The target is a DUF4325 domain-containing protein from Bacteroidota.

Target sequence: MKNLILKDLVKNSSSNEEGMVLFNVFQEAYLNNTQILLEIGSDISMSSSFLNTSIGEFLDKYGFLKFKETVKIKGSENQFNRLNNYINKYKDLYIA

Starting nanobody, numbered sequentially along the chain: QVQLVESGGGLVQAGGSLRLSCAASGRISSDYDLAWFRRAPGKEREFVAAIGRRTGNTYYTDSVKGRFTISRDHAKNTVSLQMNSLRPEDTAVYYCAALASYFLSASAADSWGQGTRVTVSA

Structure prediction before any mutation:
């Protein structure tokens, strides 16, 4: 298991390009059968573009169960609410 | 509905050990992670440790790594927290929780136990 900090992995949390950087980190962990503990600084805001190309791409390729088994997240309550809303809406629209 | 009941709390001197147990009533899906949180006086609940029901992978907050060990007994539907080298800063009410999500925070808990008090004296 690797402890990672989001601000050390990406240049920003607002672009498709940086979302793909994060996706590649998730994908490497999944393919190597390793787990990530990802810390998101309380001051970080994540755009829809960033989430679509990072978490959304992972959900599309591998599904929520594999995401939950590969990635654990520490962050603020506001960040949990945003991510939880994103993932639930993604499940309703694309995975159902 | 899952009901969670903690036990094993008490008063212990610094450097001592305690073992907490959490018994779950009813069936817990393999999709839940079981976790321990704690609330020190005047503070918010904080994450302590979690164990994946499907994977068995363990996660710890930094302040307890190397001192606390989370484990589970599949046959008895229980999760335990072995707490060694206890410090006065570990004094808190300890709660068992069921997490159905990827997020290791109190806001992500679906179910809570009533808590068991741990007091560590200097």
């Amino acid at each position: 298991m690797k402890n990672l900090i989001l601000k050390d992995l990406v240049k920003n949390s607002s672009s498709n390009e940086e979302g793909m950087v994060l996706f590649n980190v998730f994908q490497e962990a999944y393919l190597n059968n390793t787990q990530i503990l990802l810390e998101i600084g309380s001051d970080i805001s994540m755009s829809s573009s960033f989430l679509n190309t990072s978490i959304g791409e992972f959900l599309d390729k591998y599904g929520f169960l594999k995401f939950k088994e590969t990635v654990k997240i520490k962050g603020s309550e506001n960040q949990f609410n945003r991510l939880n809303n994103y993932i639930n809406k993604y499940k309703d629209l694309y995975i159902a | 509905q899952v009901q969670l009941v903690e036990s094993g709390g008490g008063l212990v001197q610094a450097g001592g050990s305690l073992r907490l147990s959490c018994a779950a009533s009813g069936r817990i899906s393999s999709d839940y992670d079981l976790a321990w949180f704690r609330r020190a006086p005047g503070k918010e609940r904080e994450f302590v440790a979690a164990i994946g029901r499907r994977t068995g992978n363990t996660y710890y907050t930094d302040s307890v790594k190397g001192r606390f060990t989370i484990s589970r007994d599949h046959a008895k539907n229980t999760v335990s927290l072995q707490m060694n080298s206890l410090r006065p800063e570990d004094t808190a009410v300890y709660y068992c929780a069921a997490l159905a999500s990827y997020f290791l925070s109190a806001s992500a808990a679906d179910s809570w136990g009533q808590g068991t008090r741990v007091t560590v004296s200097a």

Nothing here comes from an experiment: all structures and effects on binding are computed predictions.

## Position 54

Swapping the binder's Arg54 to Trp, in CDR2, gives a variant that underperforms the starting sequence by a wide margin in silico. Arg54 forms a salt bridge with target Glu69, which a neutral indole cannot replace. Losing that charge pair is a plausible cause, but the variant cannot be placed reliably on the target, so its contacts are unknown.

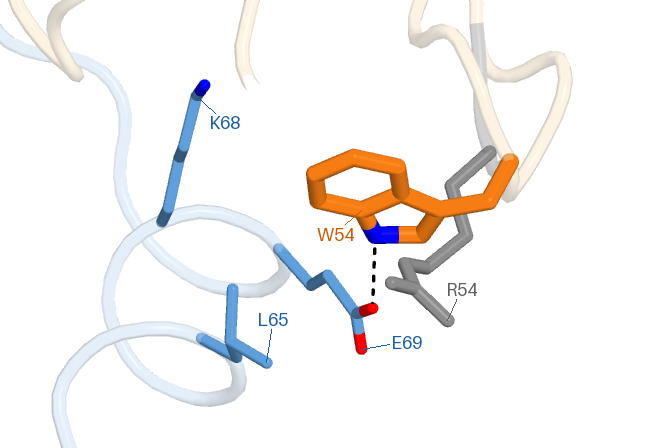
Arg54 to Trp, with the old side chain in gray, the new one in orange and target Leu65, Lys68 and Glu69 in blue. Here and below, any dashes link polar atoms that lie close in one sampled model; some don't hold up in repeat predictions, and the text doesn't count them.

## Position 102

With Tyr102 to Trp, in CDR3, the nanobody is expected to be a weaker binder than the parent sequence. Tyr102 sits among target Phe64, Phe67, Ile73, Leu83 and Ile87. Its backbone pairs with that of Ile73, and it hydrogen bonds to the target backbone at Leu83 and Asn84. The larger Trp may not fit this pocket, though its modelled binding mode is too uncertain to tell.

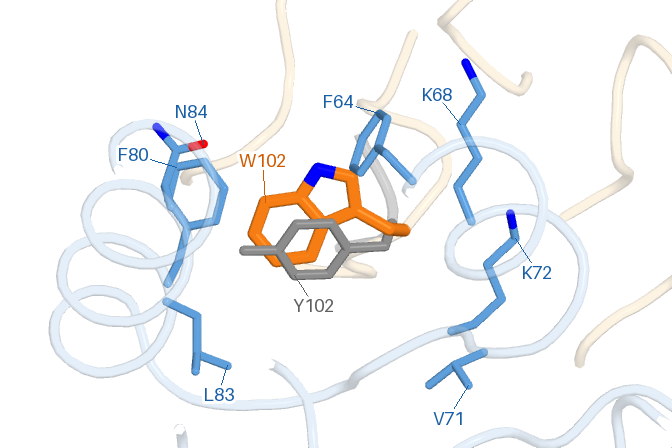
Tyr102 to Trp, shown with target Phe64, Phe80, Leu83 and Asn84.

## Positions 102 and 104

Two CDR3 swaps together, Tyr102 to Phe and Leu104 to Ile, are inferior to the parent sequence by the score. Phe keeps the ring but lacks the hydrogen-bonding hydroxyl. Ile adds a branch near the main chain where Leu104 rests against target Lys72 and pairs with the backbone of target Ile73. Either swap could be responsible, and there is no dependable structure to consult.

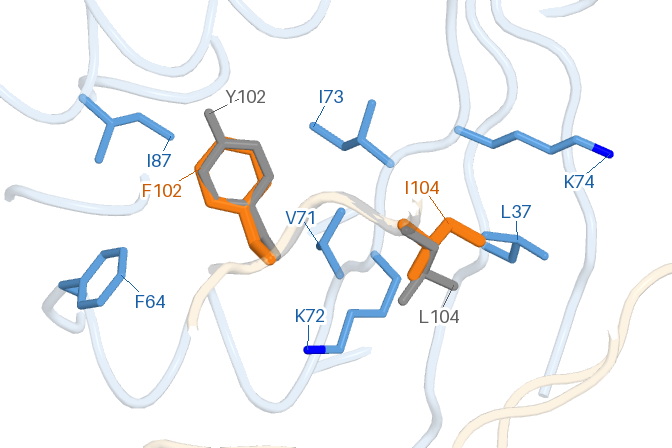
Tyr102 to Phe and Leu104 to Ile, with target Phe64, Lys72, Ile73 and Ile87.

## Positions 54 and 59

This variant combines Arg54 to Ser with Tyr59 to Arg, both in CDR2, and is expected to be a much weaker binder. In the parent sequence, Arg54 pairs with target Glu69 while Tyr59 lies against target Met1 and Lys72. The variant has no well-defined placement. Its result fits a need for positive charge at position 54, but the two swaps cannot be separated.

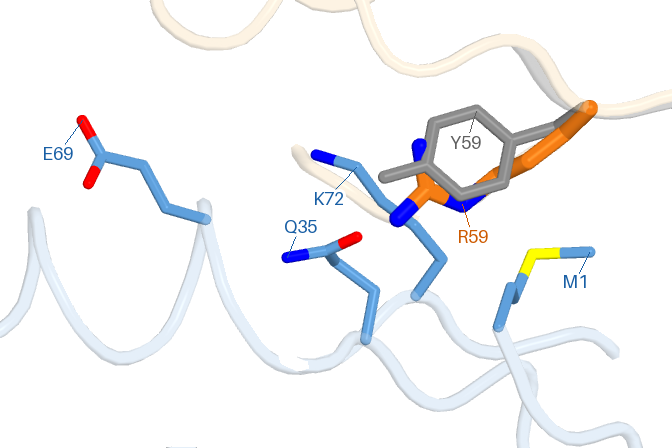
Tyr59 to Arg, overlaid on the parent's pose, with target Met1, Gln35, Glu69 and Lys72.

## Positions 53 and 110

Arg53 to Trp in CDR2, made together with Asp110 to Asn in CDR3, greatly outperforms the parent sequence in silico. Neither position keeps a lasting contact with the target before or after, so the contacts do not explain the gain. An effect on loop shape is possible, and neither swap can be credited alone. Both are carried into the new parent sequence.

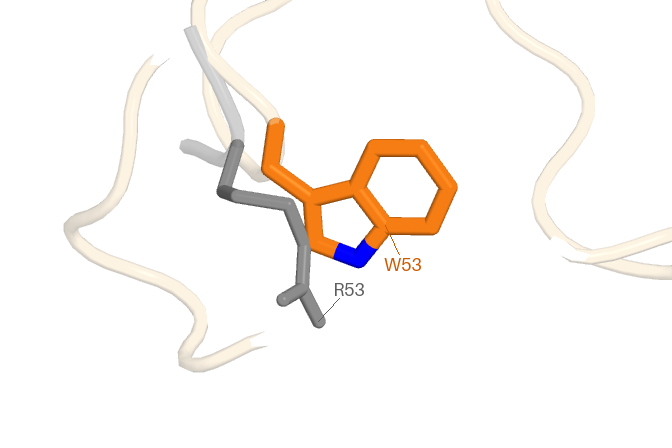
Arg53 to Trp, with no target residue near enough to draw.

## Position 33

Changing the binder's Asp33 to Leu, in CDR1, makes the variant far inferior by the score. A salt bridge with target Lys72 becomes simple packing against that lysine. Binder Phe103 gains contact with target Leu83, and binder Leu104 with target Leu37, but these apparently do not make up for the missing charge. Asp33 stays.

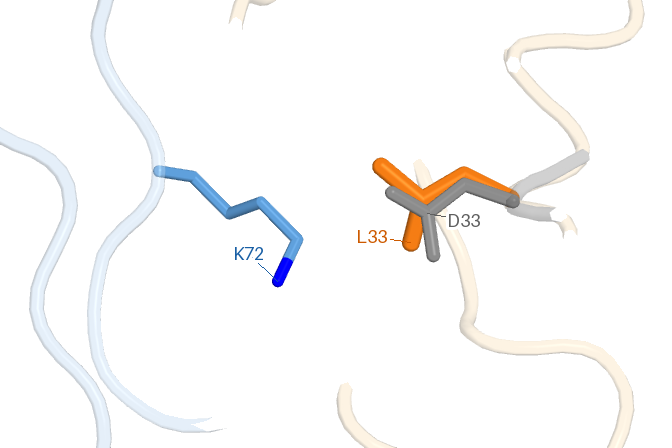
Asp33 to Leu beside target Lys72.

## Position 109

A stronger binder is expected from Ala109 to Val, in CDR3. Neither side chain engages the target steadily, but binder Phe103 now also lies against target Lys74 and Leu83. The benefit may therefore be indirect, with the bulkier Val supporting the loop so that Phe103 seats more fully. Val109 joins the parent sequence.

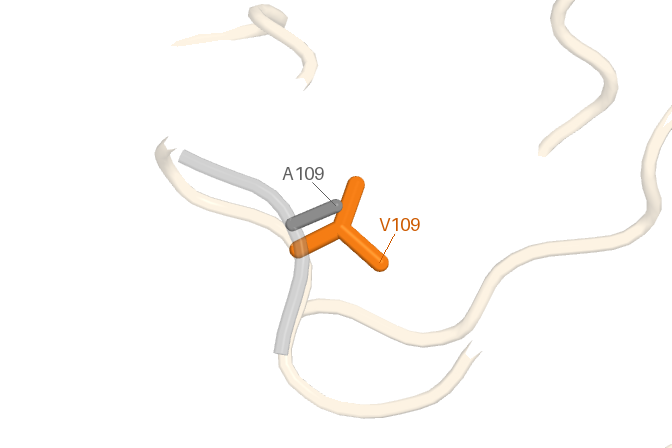
Ala109 to Val, with no target residue within drawing range.

## Positions 33 and 58

The variant carrying Asp33 to Asn in CDR1 and Thr58 to Val in CDR2 underperforms heavily in silico. Asn is close to Asp in size but uncharged, and the salt bridge with target Lys72 dwindles to a glancing contact. Position 58 only grazes target Met1 either way. Binder Phe47 also leaves target Leu37, and binder Lys65 loses its hydrogen bond to the Met1 backbone. Given the Leu33 result, the lost charge is the likelier cause, although Val58 may contribute.

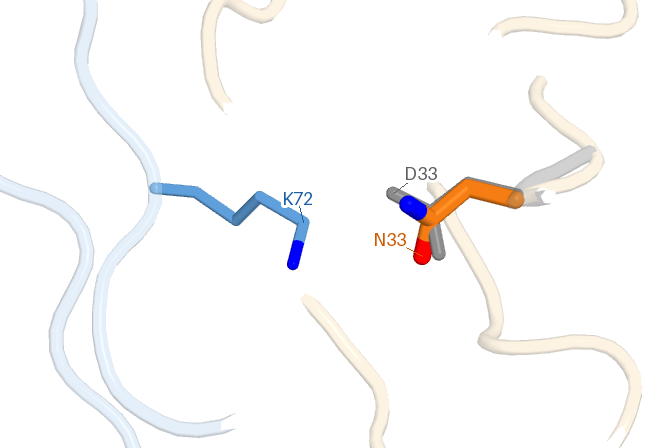
Asp33 to Asn beside target Lys72.

## Position 59

Tyr59 to Glu, in CDR2, is far inferior to the parent sequence by the score. The tyrosine lies across target Gln35, Ile36 and Lys72 and hydrogen bonds to the backbone of target Glu69. Glu touches target Met1 and Lys72 without forming a salt bridge. Binder Asp31 also loses its salt bridge with target Lys68, while binder Phe47 and Tyr60 come away from target Leu37 and Met1, respectively. The site seems to suit a broad ring with a hydrogen-bond donor better than an acid.

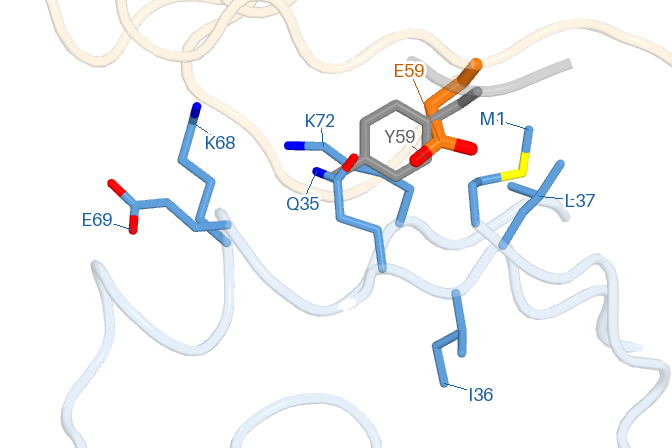
Tyr59 to Glu, with target Met1, Gln35, Ile36, Glu69 and Lys72.

## Position 105

Swapping Ser105 to His, in CDR3, yields a variant that is superior by the score. Ser has no persistent target contact, whereas the larger imidazole reaches target Ser76 and Glu77, where a loop meets a helix. Binder Ser107 also gains packing against target Phe80. This added surface appears to outweigh the loss of framework contacts from binder Phe47 to target Leu37 and from binder Lys65 to target Met1. His105 is carried forward.

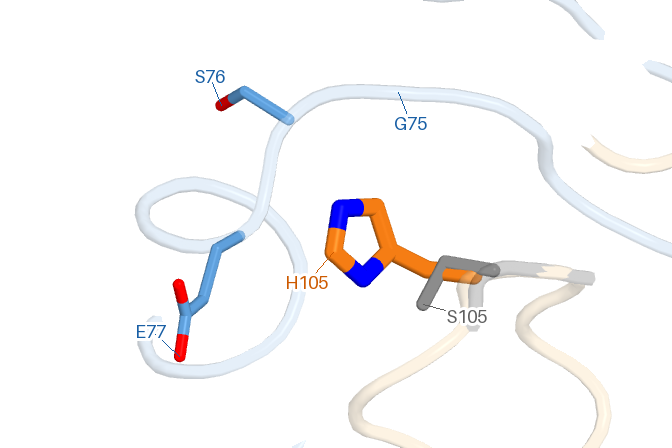
Ser105 to His, with target Gly75, Ser76 and Glu77.

## Position 102

With Tyr102 to Arg, in CDR3, a much weaker binder is expected. The parent's tyrosine fills the pocket lined by target Phe64, Phe67, Ile73, Leu83 and Ile87, and also touches target Lys68. Arg would bring a positive charge into mostly nonpolar surroundings next to a lysine. That is a likely cost, though no trustworthy arrangement of the complex emerges to confirm it.

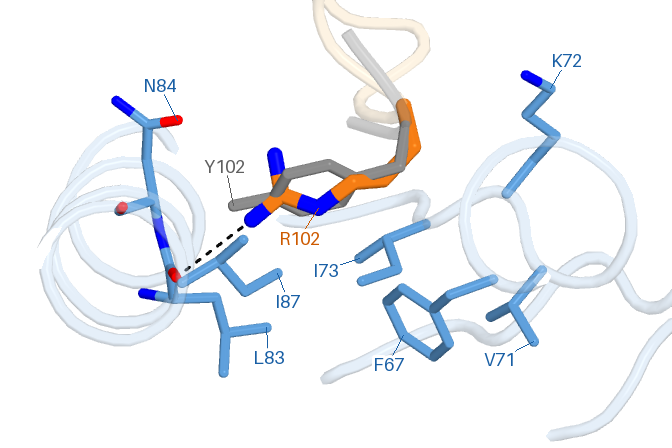
Tyr102 to Arg, with target Phe67, Ile73, Leu83 and Ile87.

## Position 103

The CDR3 swap Phe103 to Ile underperforms the parent sequence in silico. The phenyl ring spans target Ile73, Lys74, Gly75, Gln79, Phe80 and Leu83, bridging a strand and a helix. Ile retains only Ile73, Phe80 and Leu83. Next door, binder Tyr102 loses its packing against target Leu83 and its hydrogen bond to the backbone of target Asn84, suggesting that the two aromatic residues help position each other.

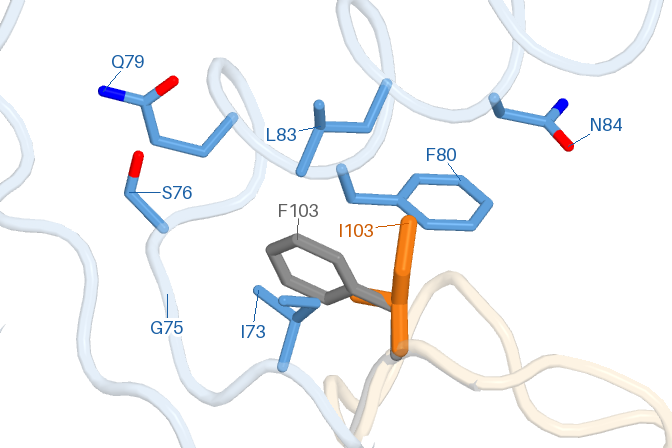
Phe103 to Ile, with target Ile73, Gly75, Gln79, Phe80 and Leu83.

## Position 103 again

Phe103 to Leu is inferior to the parent sequence by the score. Leu reaches only target Ile73 and Phe80. Binder His105 gains target Phe80 but lets go of Ser76, binder Tyr102 stops packing against target Leu83, and binder Ser107 loses its hydrogen bond to target Glu77. Taken with the Ile variant, this suggests that hydrophobicity is not enough and that the ring's breadth matters.

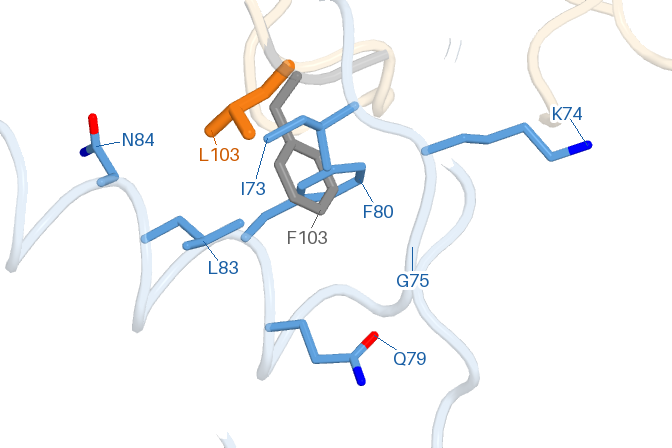
Phe103 to Leu, with target Ile73, Lys74, Gln79, Phe80 and Leu83.

## Position 33

Asp33 to Glu, in CDR1, is about level with the parent sequence in silico. Glu keeps the salt bridge with target Lys72, packs against it and also pairs with target Lys68, while the backbone of binder Ser101 gains a hydrogen bond to Lys72. In exchange, Lys68 loses its salt bridge with binder Asp31 and its hydrogen bond with binder Ala100, and binder Ser107 no longer packs against target Glu77. Negative charge seems to matter more here than length. The parent sequence keeps Asp.

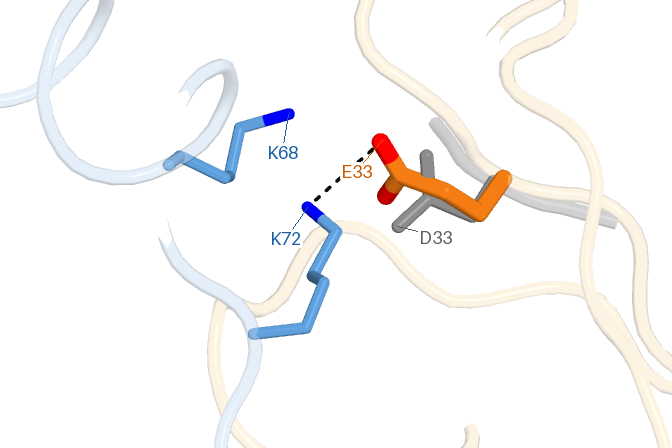
Asp33 to Glu, with target Lys68 and Lys72.

## Position 59

Made in the parent sequence that now carries His105, Tyr59 to Glu is expected to give a far weaker binder. Contact with target Gln35 and the hydrogen bond to the backbone of target Glu69 disappear, leaving Glu against target Met1 and Lys72. Binder Asp33 picks up a salt bridge with target Lys68, but binder Asp31 loses its own. Backbone hydrogen bonds from binder Tyr60 to target Asn3 and from binder Ala100 to Lys68 also go. In both backgrounds, Tyr59 appears to steady contacts beyond its own.

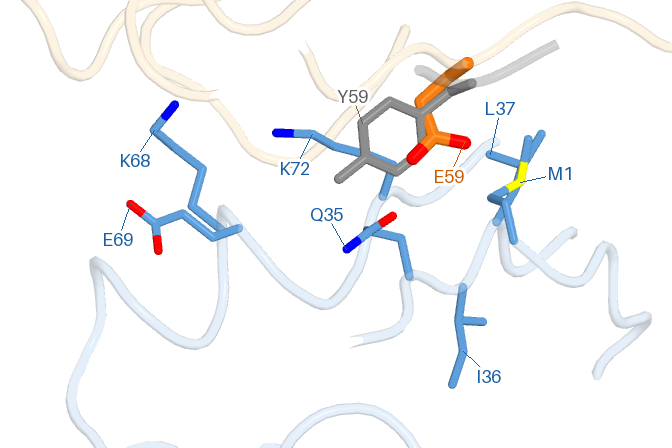
Tyr59 to Glu, shown with target Met1, Gln35, Lys68, Glu69 and Lys72.

## Position 57

The score is essentially unchanged by Asn57 to His, in CDR2. Both residues lie against target Gln35 and hydrogen bond to the backbone of target Glu69, so the imidazole seems to stand in for the amide. Binder Lys65 regains its hydrogen bond to the backbone of target Met1, with no clear benefit. Asn57 is retained.

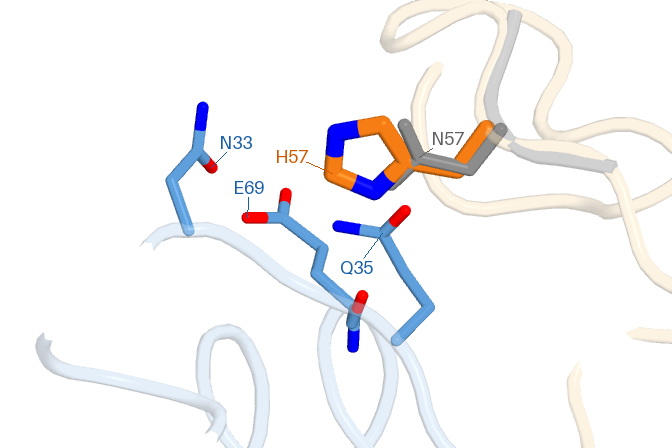
Asn57 to His, with target Asn33, Gln35 and Glu69.

## The best design

The top-ranked nanobody carries Arg53 to Trp, Ser105 to His, Ala109 to Val and Asp110 to Asn. It far outperforms the starting sequence in silico, and its interface is predicted with confidence.

Final sequence: QVQLVESGGGLVQAGGSLRLSCAASGRISSDYDLAWFRRAPGKEREFVAAIGWRTGNTYYTDSVKGRFTISRDHAKNTVSLQMNSLRPEDTAVYYCAALASYFLHASAVNSWGQGTRVTVSA

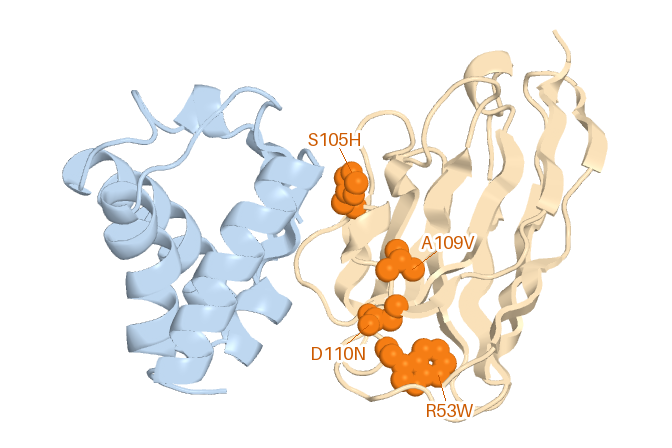
The final complex, with the target in pale blue, the binder in pale orange and the side chains that differ from the start as orange spheres.

## What the predictions favor

The predictions favor an aromatic pair in CDR3, with the binder's backbone at positions 102 and 104 bonded to the target strand at Ile73. Binder Tyr102 supplies both a ring for the hydrophobic pocket and a hydroxyl for the target's helix backbone. Trp and especially Arg are disfavored there, as is Phe when combined with Ile104. Position 103 prefers Phe to either Ile or Leu, and His105 extends the contact to target Ser76 and Glu77.

On the polar side, binder position 33 calls for an acid, Asp or Glu, facing target Lys72, and position 54 does best with Arg facing target Glu69. Every variant that removes either charge fares much worse. Position 59 favors Tyr, and Glu is best avoided there despite the nearby target lysine. Position 57 accepts Asn or His.

Away from direct contact, the predictions favor keeping binder Val109, and keeping Trp53 and Asn110 together, since their separate effects are unknown.